# Tuning a minibinder against a DUF4265 protein

The surface this binder covers is a patch of beta strands edged by loops. The strands present aromatic and acidic side chains, while the loops add a proline, several polar and basic residues, and the start of the chain. The target is a DUF4265 domain-containing protein from Actinomycetes, and the binder is a helical minibinder of 73 residues. Nothing here is measured: structures and binding effects alike are computational predictions.

Target sequence: MRTVFVFPTGERAETVASLDRYLPKQRNPWTLDGNLYIDIEDEQTGYLFSDWDPEDVAILEAAVGHHPTWAVQIDISGRIDGTTEVHRMIALLLEHGGVATDDYTPHPWTLPEILSGAVDGLRFFDFRGYRELTREDERF

Starting binder: RIIKKEDMEEIYKDMSPNEKHRLKNLIELALDEDAAYYVLDLVKERIGDEVDEEKMFELLELMKEVYYENISQ

This is the structural model for those sequences.
Amino acid sequence: MRTVFVFPTGERAETVASLDRYLPKQRNPWTLDGNLYIDIEDEQTGYLFSDWDPEDVAILEAAVGHHPTWAVQIDISGRIDGTTEVHRMIALLLEHGGVATDDYTPHPWTLPEILSGAVDGLRFFDFRGYRELTREDERF
Amino acid sequence: RIIKKEDMEEIYKDMSPNEKHRLKNLIELALDEDAAYYVLDLVKERIGDEVDEEKMFELLELMKEVYYENISQ
């Protein structure tokens, strides 16, 4: 599944409260209409950075100024595009600052960058653009 | 394509620790509709789009069988 990690500036409890308010059906895991699967991942579980390259963790640490000890993990169903739903959740979660990461670049994106920026020719969560770049490389 | 128990066992073995943790939480919270969507997504990712989406609750029951067998050991 395509995955987004979100690292809000605020406290973990504030993020939990925002998710509970916006997604009142359930608490950790949250779901959005069976299309997004949303968890708070704590470092002490051993899952938070389990699939991360150490270099990508270092890039994240440099961007946020510390080692994150929790995040919001969002997995996106392959049944949908997901871009609109991801942008809605990111706008909620980064309202007061922080960064998010996708599967396509190691860049920690700020909300302004997500709304209007590009990194390595890709916008945030640009899974179609990533697939196209990968296809062009295979031609060579 | 008809998904058999052996296929679901292979899918469960291939799941990451994070995926197994989420599956566990959805099943134990009795969120059957959300769990069924999640199982459907797990199956389609590994086997492809030839899976019948209308059978997602049958897929959930098959995954529950595999899940409970694995935690009983």

The binder's helix 2 sets Arg22 against the target's Asp39 and Asp75, and Leu26 against target Pro29. Helix 3 brings Tyr38, Asp41 and Glu45 to the region around the target's Met1, Tyr37 and Arg79. Each round applies script-chosen mutations to the working design, the best binder so far, and is compared with it.

## Round 1: Arg22Ala, Leu31Tyr, Asp34Pro, Tyr38Arg

If these four mutations are introduced, predicted binding is greatly impaired. The model cannot place the variant reliably, so any explanation is an inference from the old contacts. Alanine cannot replace Arg22's salt bridges to target Asp39 and Asp75, and proline lacks the carboxylate that Asp34 offers target Lys25 and Thr31.

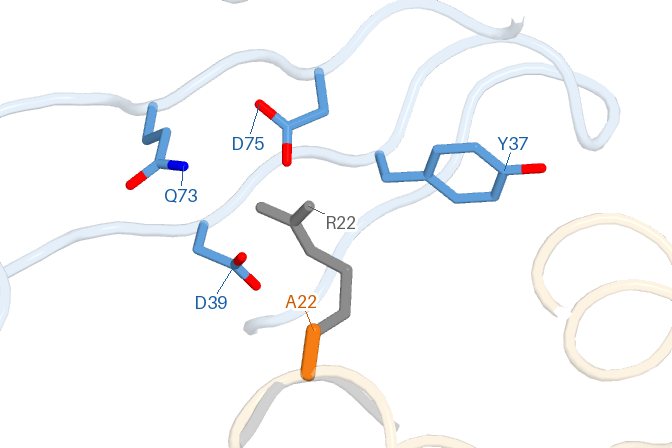
Arg22Ala, laid onto the earlier pose, with the old side chain in gray, the new one in orange, and target Tyr37, Asp39, Gln73 and Asp75 in blue. Throughout, dashed lines are the polar contacts of just the one model drawn; only those that persist from model to model count as bonds in the text.

## Round 2: Glu45Leu

The model's output for Glu45Leu is impaired binding. Glu45, on helix 3, hydrogen-bonds to the backbone of target Met1, which a leucine side chain cannot do. No dependable complex emerges, but the result suggests that the start of the target chain prefers a polar partner.

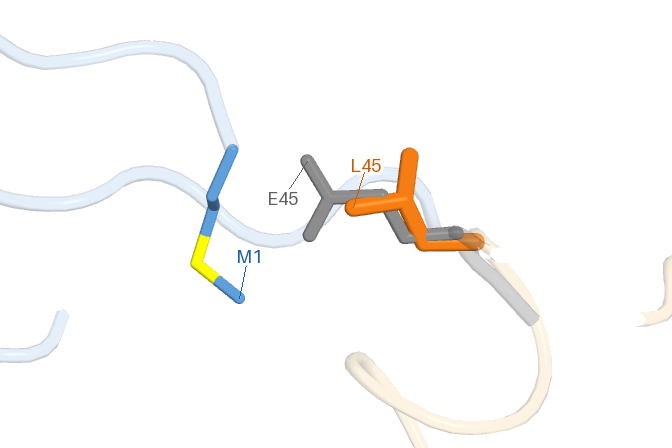
Glu45Leu beside target Met1.

## Round 3: Arg22Lys

For Arg22Lys, the predicted verdict is roughly neutral. Lysine keeps the salt bridges to target Asp39 and Asp75 and trades arginine's packing for a hydrogen bond to the backbone of target Tyr37. Binder Asn18 also gains a hydrogen bond to target Gln73. Either positive side chain seems to suit this acidic patch, and the working design keeps arginine.

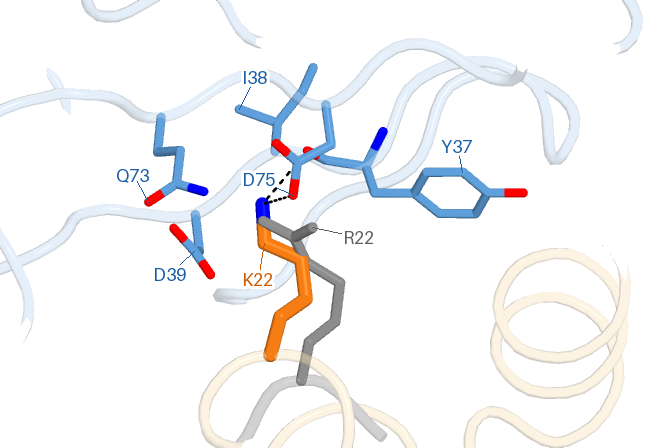
Arg22Lys among target Tyr37, Asp39, Gln73 and Asp75.

## Round 4: Asn18Tyr, Arg22Ser, Leu31Trp, Asp41Leu

Carrying these mutations, the binder is predicted to bind far worse than the working design, and its placement is uncertain. Both interface helices lose a charge. Serine gives up Arg22's salt bridges, while leucine cannot reproduce Asp41's hydrogen bonds to target Tyr37 and Ser77 or its salt bridge to target Arg79. Either loss could contribute.

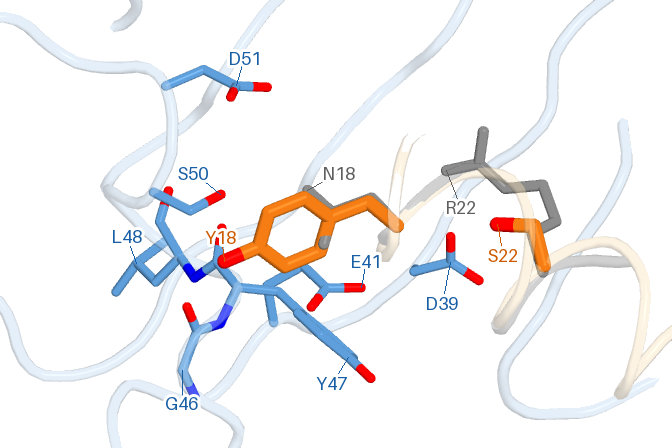
Asn18Tyr and Arg22Ser on the earlier pose, near target Asp39, Glu41 and Tyr47.

## Round 5: Leu26Ala, Asp34Ser, Leu40Pro, Asp41Leu

The model flags this set as probably much looser, with no convincing binding mode. Asp41's polar contacts are again forfeited, and Ala26 offers target Pro29 less surface than leucine does. Proline may also distort helix 3, where Leu40 normally rests against target Arg79, because it cannot donate a backbone hydrogen bond.

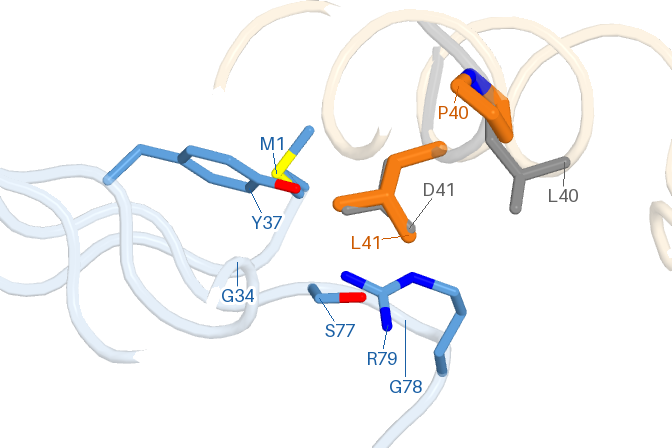
Asp41Leu and Leu40Pro on the earlier pose, facing target Tyr37, Ser77 and Arg79.

## Round 6: Asn18Met, Leu31Phe, Leu40His, Asp41Ala

If these changes go in together, binding is expected to suffer badly. Alanine strips away the Asp41 carboxylate without adding bulk, which hints that lost polar contacts matter here more than crowding. With three other mutations and no trustworthy structure, that reading stays tentative.

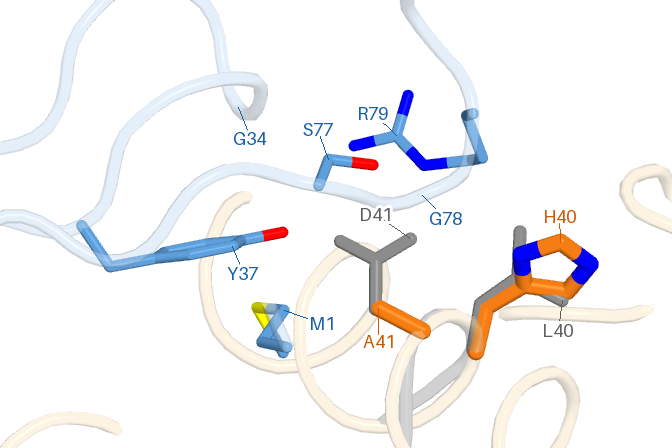
Asp41Ala and Leu40His on the earlier pose, with target Met1, Tyr37, Ser77 and Arg79.

## Round 7: Tyr38Leu

For Tyr38Leu, the model returns weaker binding. Leucine keeps the packing and backbone hydrogen bond with target Tyr37, but loses the ring's contact with target Met1.

The effects spread. Binder Asp41 also stops packing against target Met1, Leu26 leaves target Pro29, and the binder's own Tyr37 loses its backbone hydrogen bond to the target's Tyr37. New contacts from Ser16 to target Asp51 and from Leu29 to target Pro29 apparently do not compensate. A ring at position 38 may help seat the helix.

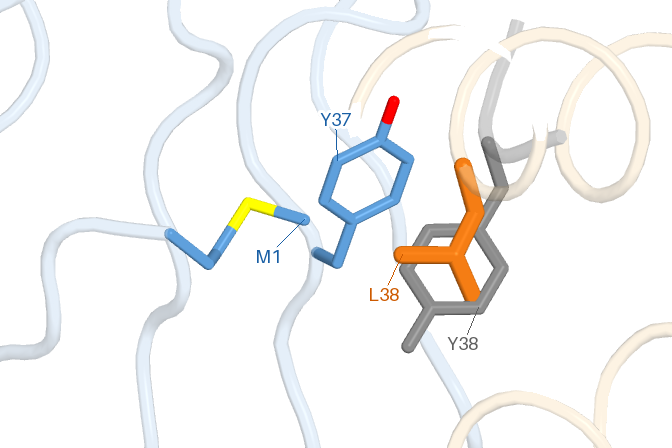
Tyr38Leu next to target Met1 and Tyr37.

## Round 8: Asn18Leu, Leu31Gln, Asp41Leu, Lys44Glu

Looking at this combination, the computed verdict is strongly unfavorable, and the binder finds no clear position. Lys44 only grazes target Arg79, so a glutamate there might in principle attract it. Any such benefit is outweighed, plausibly by the loss of Asp41, which already pairs with that arginine.

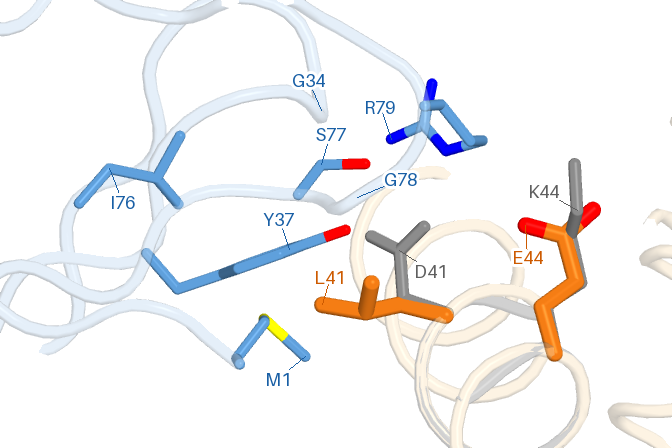
Asp41Leu and Lys44Glu on the earlier pose, near target Tyr37, Ser77 and Arg79.

## Round 9: Arg22Glu, Asp34Ser, Tyr38Leu, Asp41Glu

With these mutations, the binder is severely impaired in modelled binding and cannot be placed with confidence. Glu22 would bring a negative charge to target Asp39 and Asp75, probably turning attraction into repulsion. Tyr38Leu is already unfavorable alone, and Asp41Glu keeps its charge but may reach too far for the original hydrogen bonds.

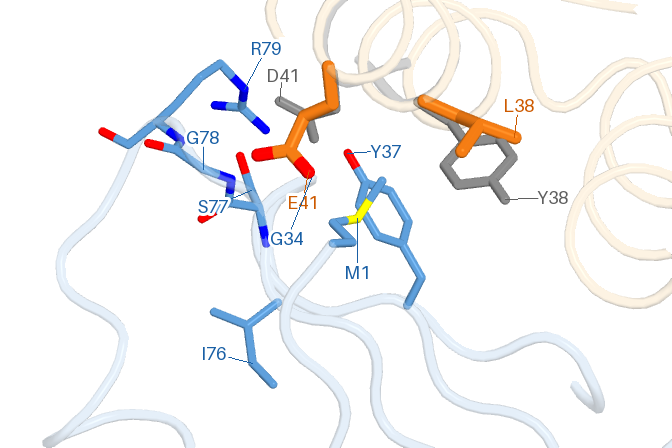
Asp41Glu and Tyr38Leu on the earlier pose, with target Met1, Tyr37, Ser77 and Arg79.

## Round 10: Glu45Phe

Glu45Phe is flagged by the model as probably looser than the working design. As with leucine, the bound arrangement is unresolved and the side chain cannot hydrogen-bond to the backbone of target Met1. Aromatic and aliphatic replacements both point to a polar preference here.

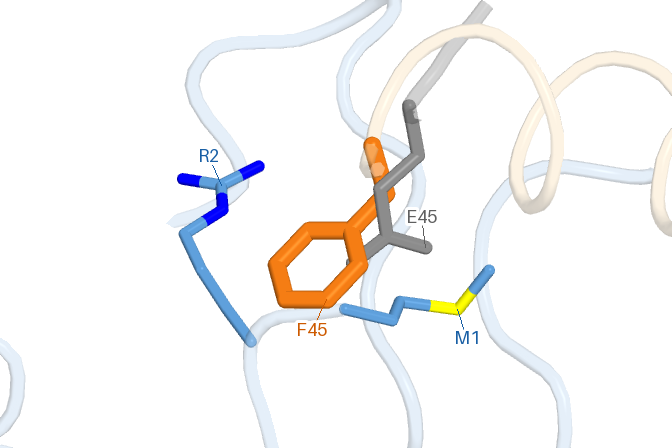
Glu45Phe beside target Met1 and Arg2.

## Round 11: Leu29Gln

If Leu29Gln is introduced, predicted binding improves. Leu29, on helix 2, has no consistent contact with the target, whereas glutamine brushes the target loop of Gln26, Arg27 and Asn28. An amide probably suits this polar edge better than a hydrocarbon, although such light contacts explain the gain only in part. Leu29Gln joins the working design.

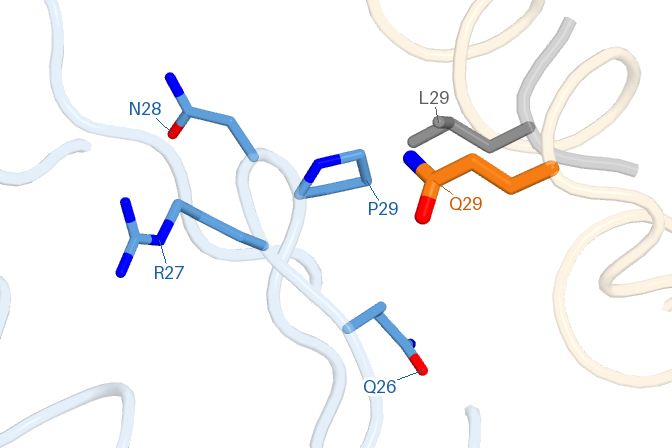
Leu29Gln alongside target Gln26, Arg27, Asn28 and Pro29.

## Round 12: Tyr38Phe

The model's output for Tyr38Phe is greatly impaired binding. Phenylalanine lacks only the hydroxyl, and it keeps the packing against target Met1 and Tyr37 as well as the backbone hydrogen bond to the latter. Elsewhere, binder Arg22 stops packing against target Asp75. The contacts do not explain so large a drop, and the working design keeps Tyr38.

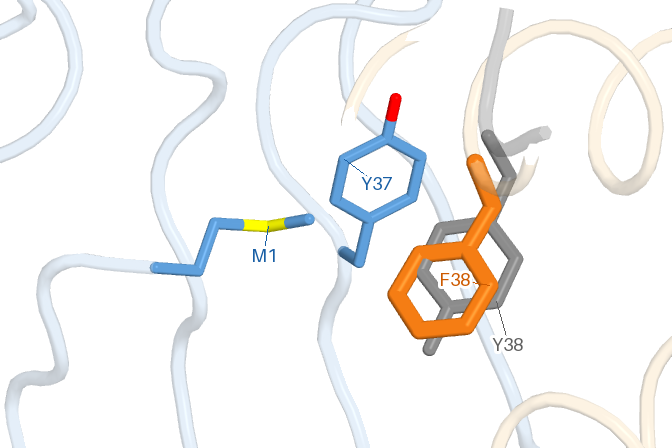
Tyr38Phe with target Met1 and Tyr37.

## Round 13: Asn18Tyr, Arg22Lys, Tyr38Arg, Glu45Asp

For this group, the predicted verdict is very unfavorable, with no reliable complex to inspect. Arg22Lys was about neutral alone, and Glu45Asp preserves an acid. Suspicion falls more on replacing Asn18, which now hydrogen-bonds to target Glu41, and on putting a charged arginine where Tyr38 lies against target Met1 and Tyr37.

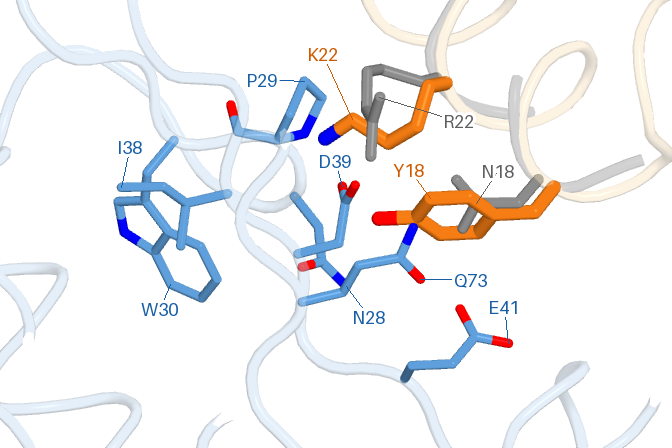
Asn18Tyr and Arg22Lys on the earlier pose, near target Pro29, Asp39, Glu41 and Gln73.

## Round 14: Gln29Tyr, Asp34Ser, Tyr37Gln, Glu45Asp

Carrying these four, the binder is expected to bind less well than the working design. Tyr29 makes no lasting contact with the target's polar loop. Ser34 only skims the surface, giving up aspartate's salt bridge to target Lys25 and hydrogen bond to target Thr31. Gln37 keeps the backbone hydrogen bond and the contact with target Gly34, but no longer lies against target Arg79.

Asp45 retains the hydrogen bond to target Met1 and adds packing there, so the other three mutations look the likelier causes.

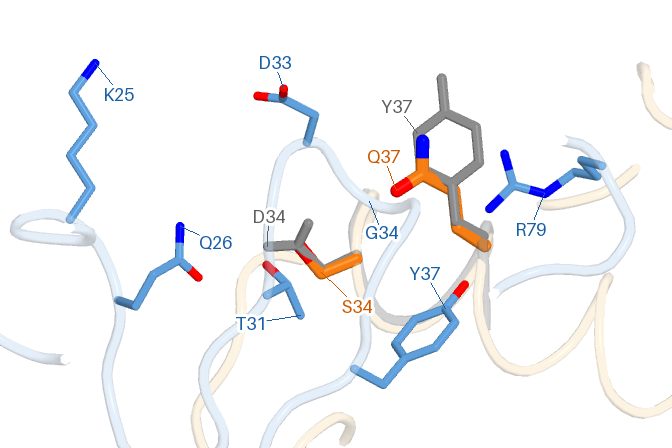
Tyr37Gln and Asp34Ser with target Lys25, Thr31, Gly34, Tyr37 and Arg79.

## Round 15: Arg22Gln, Leu31Ile, Asp41Pro, Glu53Arg

The prediction flags this variant as probably far looser and leaves its position unsettled. The salt bridges of Arg22 and Asp41 cannot survive these swaps, and proline may disrupt helix 3. Glu53 sits in a binder loop without a regular target partner, so its role is hard to judge.

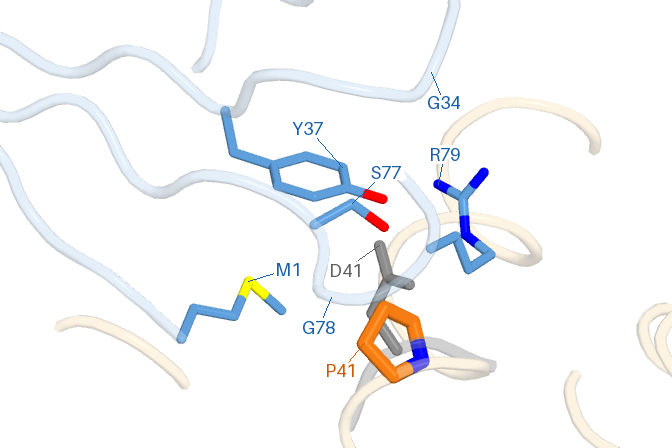
Asp41Pro on the earlier pose, facing target Met1, Tyr37, Ser77 and Arg79.

## Round 16: Asn18Gln, Arg22Val, Leu26Tyr, Tyr38Glu

If these mutations are made, computed binding falls sharply. Valine leaves target Asp39 and Asp75 without their positive partner, and glutamate puts a charge where a ring covered target Met1 and Tyr37. Both are plausible costs, though there is no credible bound structure to check them against.

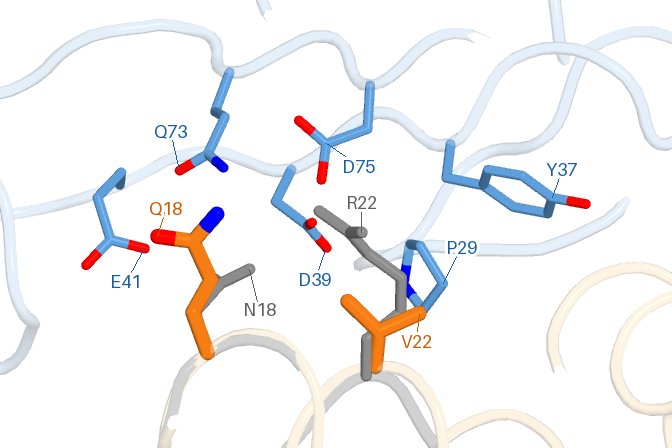
Arg22Val and Asn18Gln on the earlier pose, with target Asp39, Glu41, Gln73 and Asp75.

## Round 17: Arg22Val, Leu31Met, Tyr38Asn, Leu40Tyr

For this set, the model reports essentially unaltered binding. The binder shifts on the target: Val22 now touches target Met1, as does Asn38, which also hydrogen-bonds to target Ser77 and the backbone of Gly78. Met31 and Tyr40 find no steady partners.

Binder Ser16, Asn18 and His21 gain hydrogen bonds to target Asp51, Gln73 and Asp39, respectively. These may offset the loss of Arg22's salt bridges, Leu26's packing and some of Asp41's contacts. A mutation's cost can evidently depend on how the whole binder sits. The working design does not change.

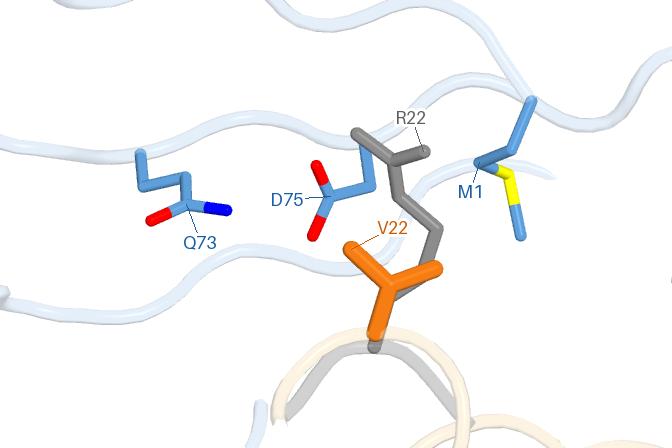
Arg22Val, with the old binder laid onto the new pose, near target Met1, Gln73 and Asp75.

## Round 18: Leu26Phe, Leu31Arg, Tyr38Phe, Glu45Asp

Looking at these four together, the predicted verdict is strongly favorable. Where Leu26 reached only target Pro29, phenylalanine's broad ring also covers target Thr31 and Tyr37. In the binder loop, Leu31 simply rested on target Gln26, but arginine hydrogen-bonds to it and to the backbone of target Arg27 and Pro29, a natural fit for a long hydrogen-bond donor.

Asp45 keeps its hydrogen bond to target Met1 and adds packing, while Phe38 preserves tyrosine's contacts. Binder Asn18 gains a hydrogen bond to target Gln73, and Lys44 settles against target Arg79.

No single mutation can take the credit. Tyr38Phe was strongly unfavorable alone, so its companions may either outweigh or remove that penalty. All four enter the working design.

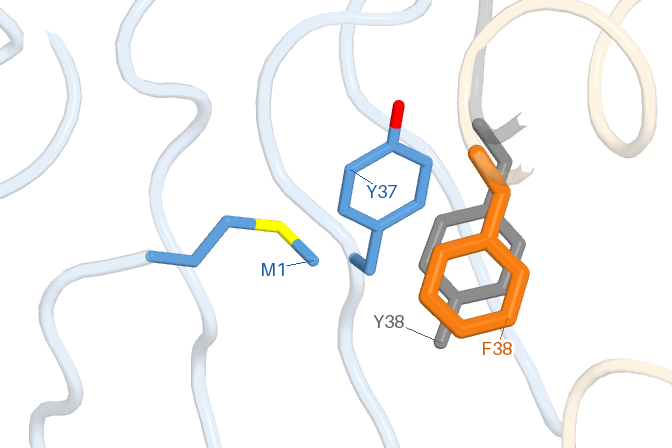
Tyr38Phe against target Met1 and Tyr37.

## Round 19: Asn18Tyr, Arg22Ile, Gln29Thr, Phe38Tyr

Carrying these mutations, the binder is predicted to bind far worse than the working design. Tyr18 replaces hydrogen bonds to target Glu41 and Gln73 with packing, and Ile22 touches target Asp39 without balancing its charge. Gln29 had come to rest against target Arg27 and hydrogen-bond to the backbone of Asn28, but the shorter threonine scarcely reaches that loop. Tyr38 makes the same contacts as phenylalanine. Lost polar interactions are the likeliest explanation, and none of these changes is kept.

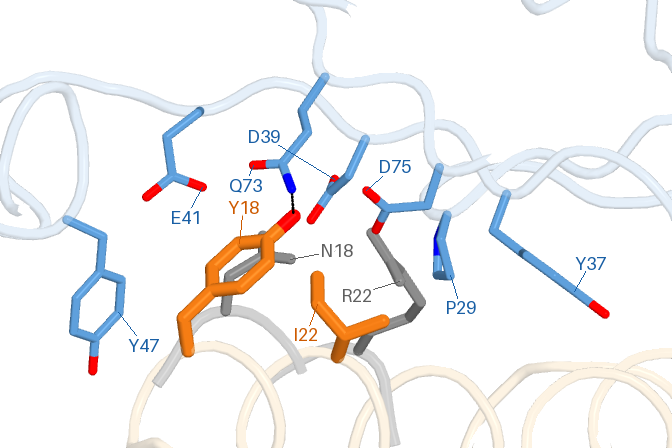
Asn18Tyr and Arg22Ile among target Asp39, Glu41, Tyr47, Gln73 and Asp75.

## What this target wants from a binder

The best design comes from round 18. It carries Leu26Phe, Leu29Gln, Leu31Arg, Tyr38Phe and Glu45Asp, has a confidently modelled interface, and is predicted to bind far better than the start.

Final binder: RIIKKEDMEEIYKDMSPNEKHRLKNFIEQARDEDAAYFVLDLVKDRIGDEVDEEKMFELLELMKEVYYENISQ

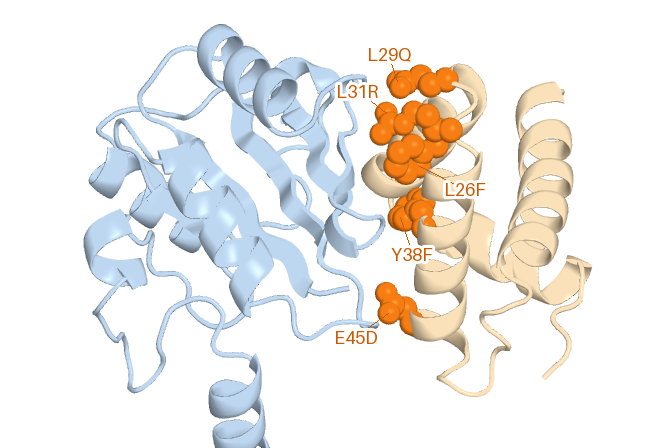
The final complex, with the target in pale blue, the binder in pale orange, and side chains that differ from the start as orange spheres.

The predictions favor a charged anchor on each interface helix. Binder position 22 suits arginine or lysine, facing target Asp39 and Asp75. Position 41 suits aspartate, engaging target Tyr37, Ser77 and Arg79. Every variant that replaces it fares far worse, although it is never changed alone.

Around the target loop from Gln26 to Pro29, they favor glutamine at binder position 29 and, as part of a combination, phenylalanine at 26 and arginine at 31. Near target Met1, they favor an acid at 45 and an aromatic ring at 38, with the choice of ring apparently depending on the rest of the design. The binder's polar Asn18 and Asp34 and aromatic Tyr37 also look worth keeping.

The predictions argue against hydrophobic residues at 45 and leucine at 38. Less directly, they also discourage proline in helix 3 and removing the positive charge at 22, a loss tolerated only in a variant that sits differently on the target.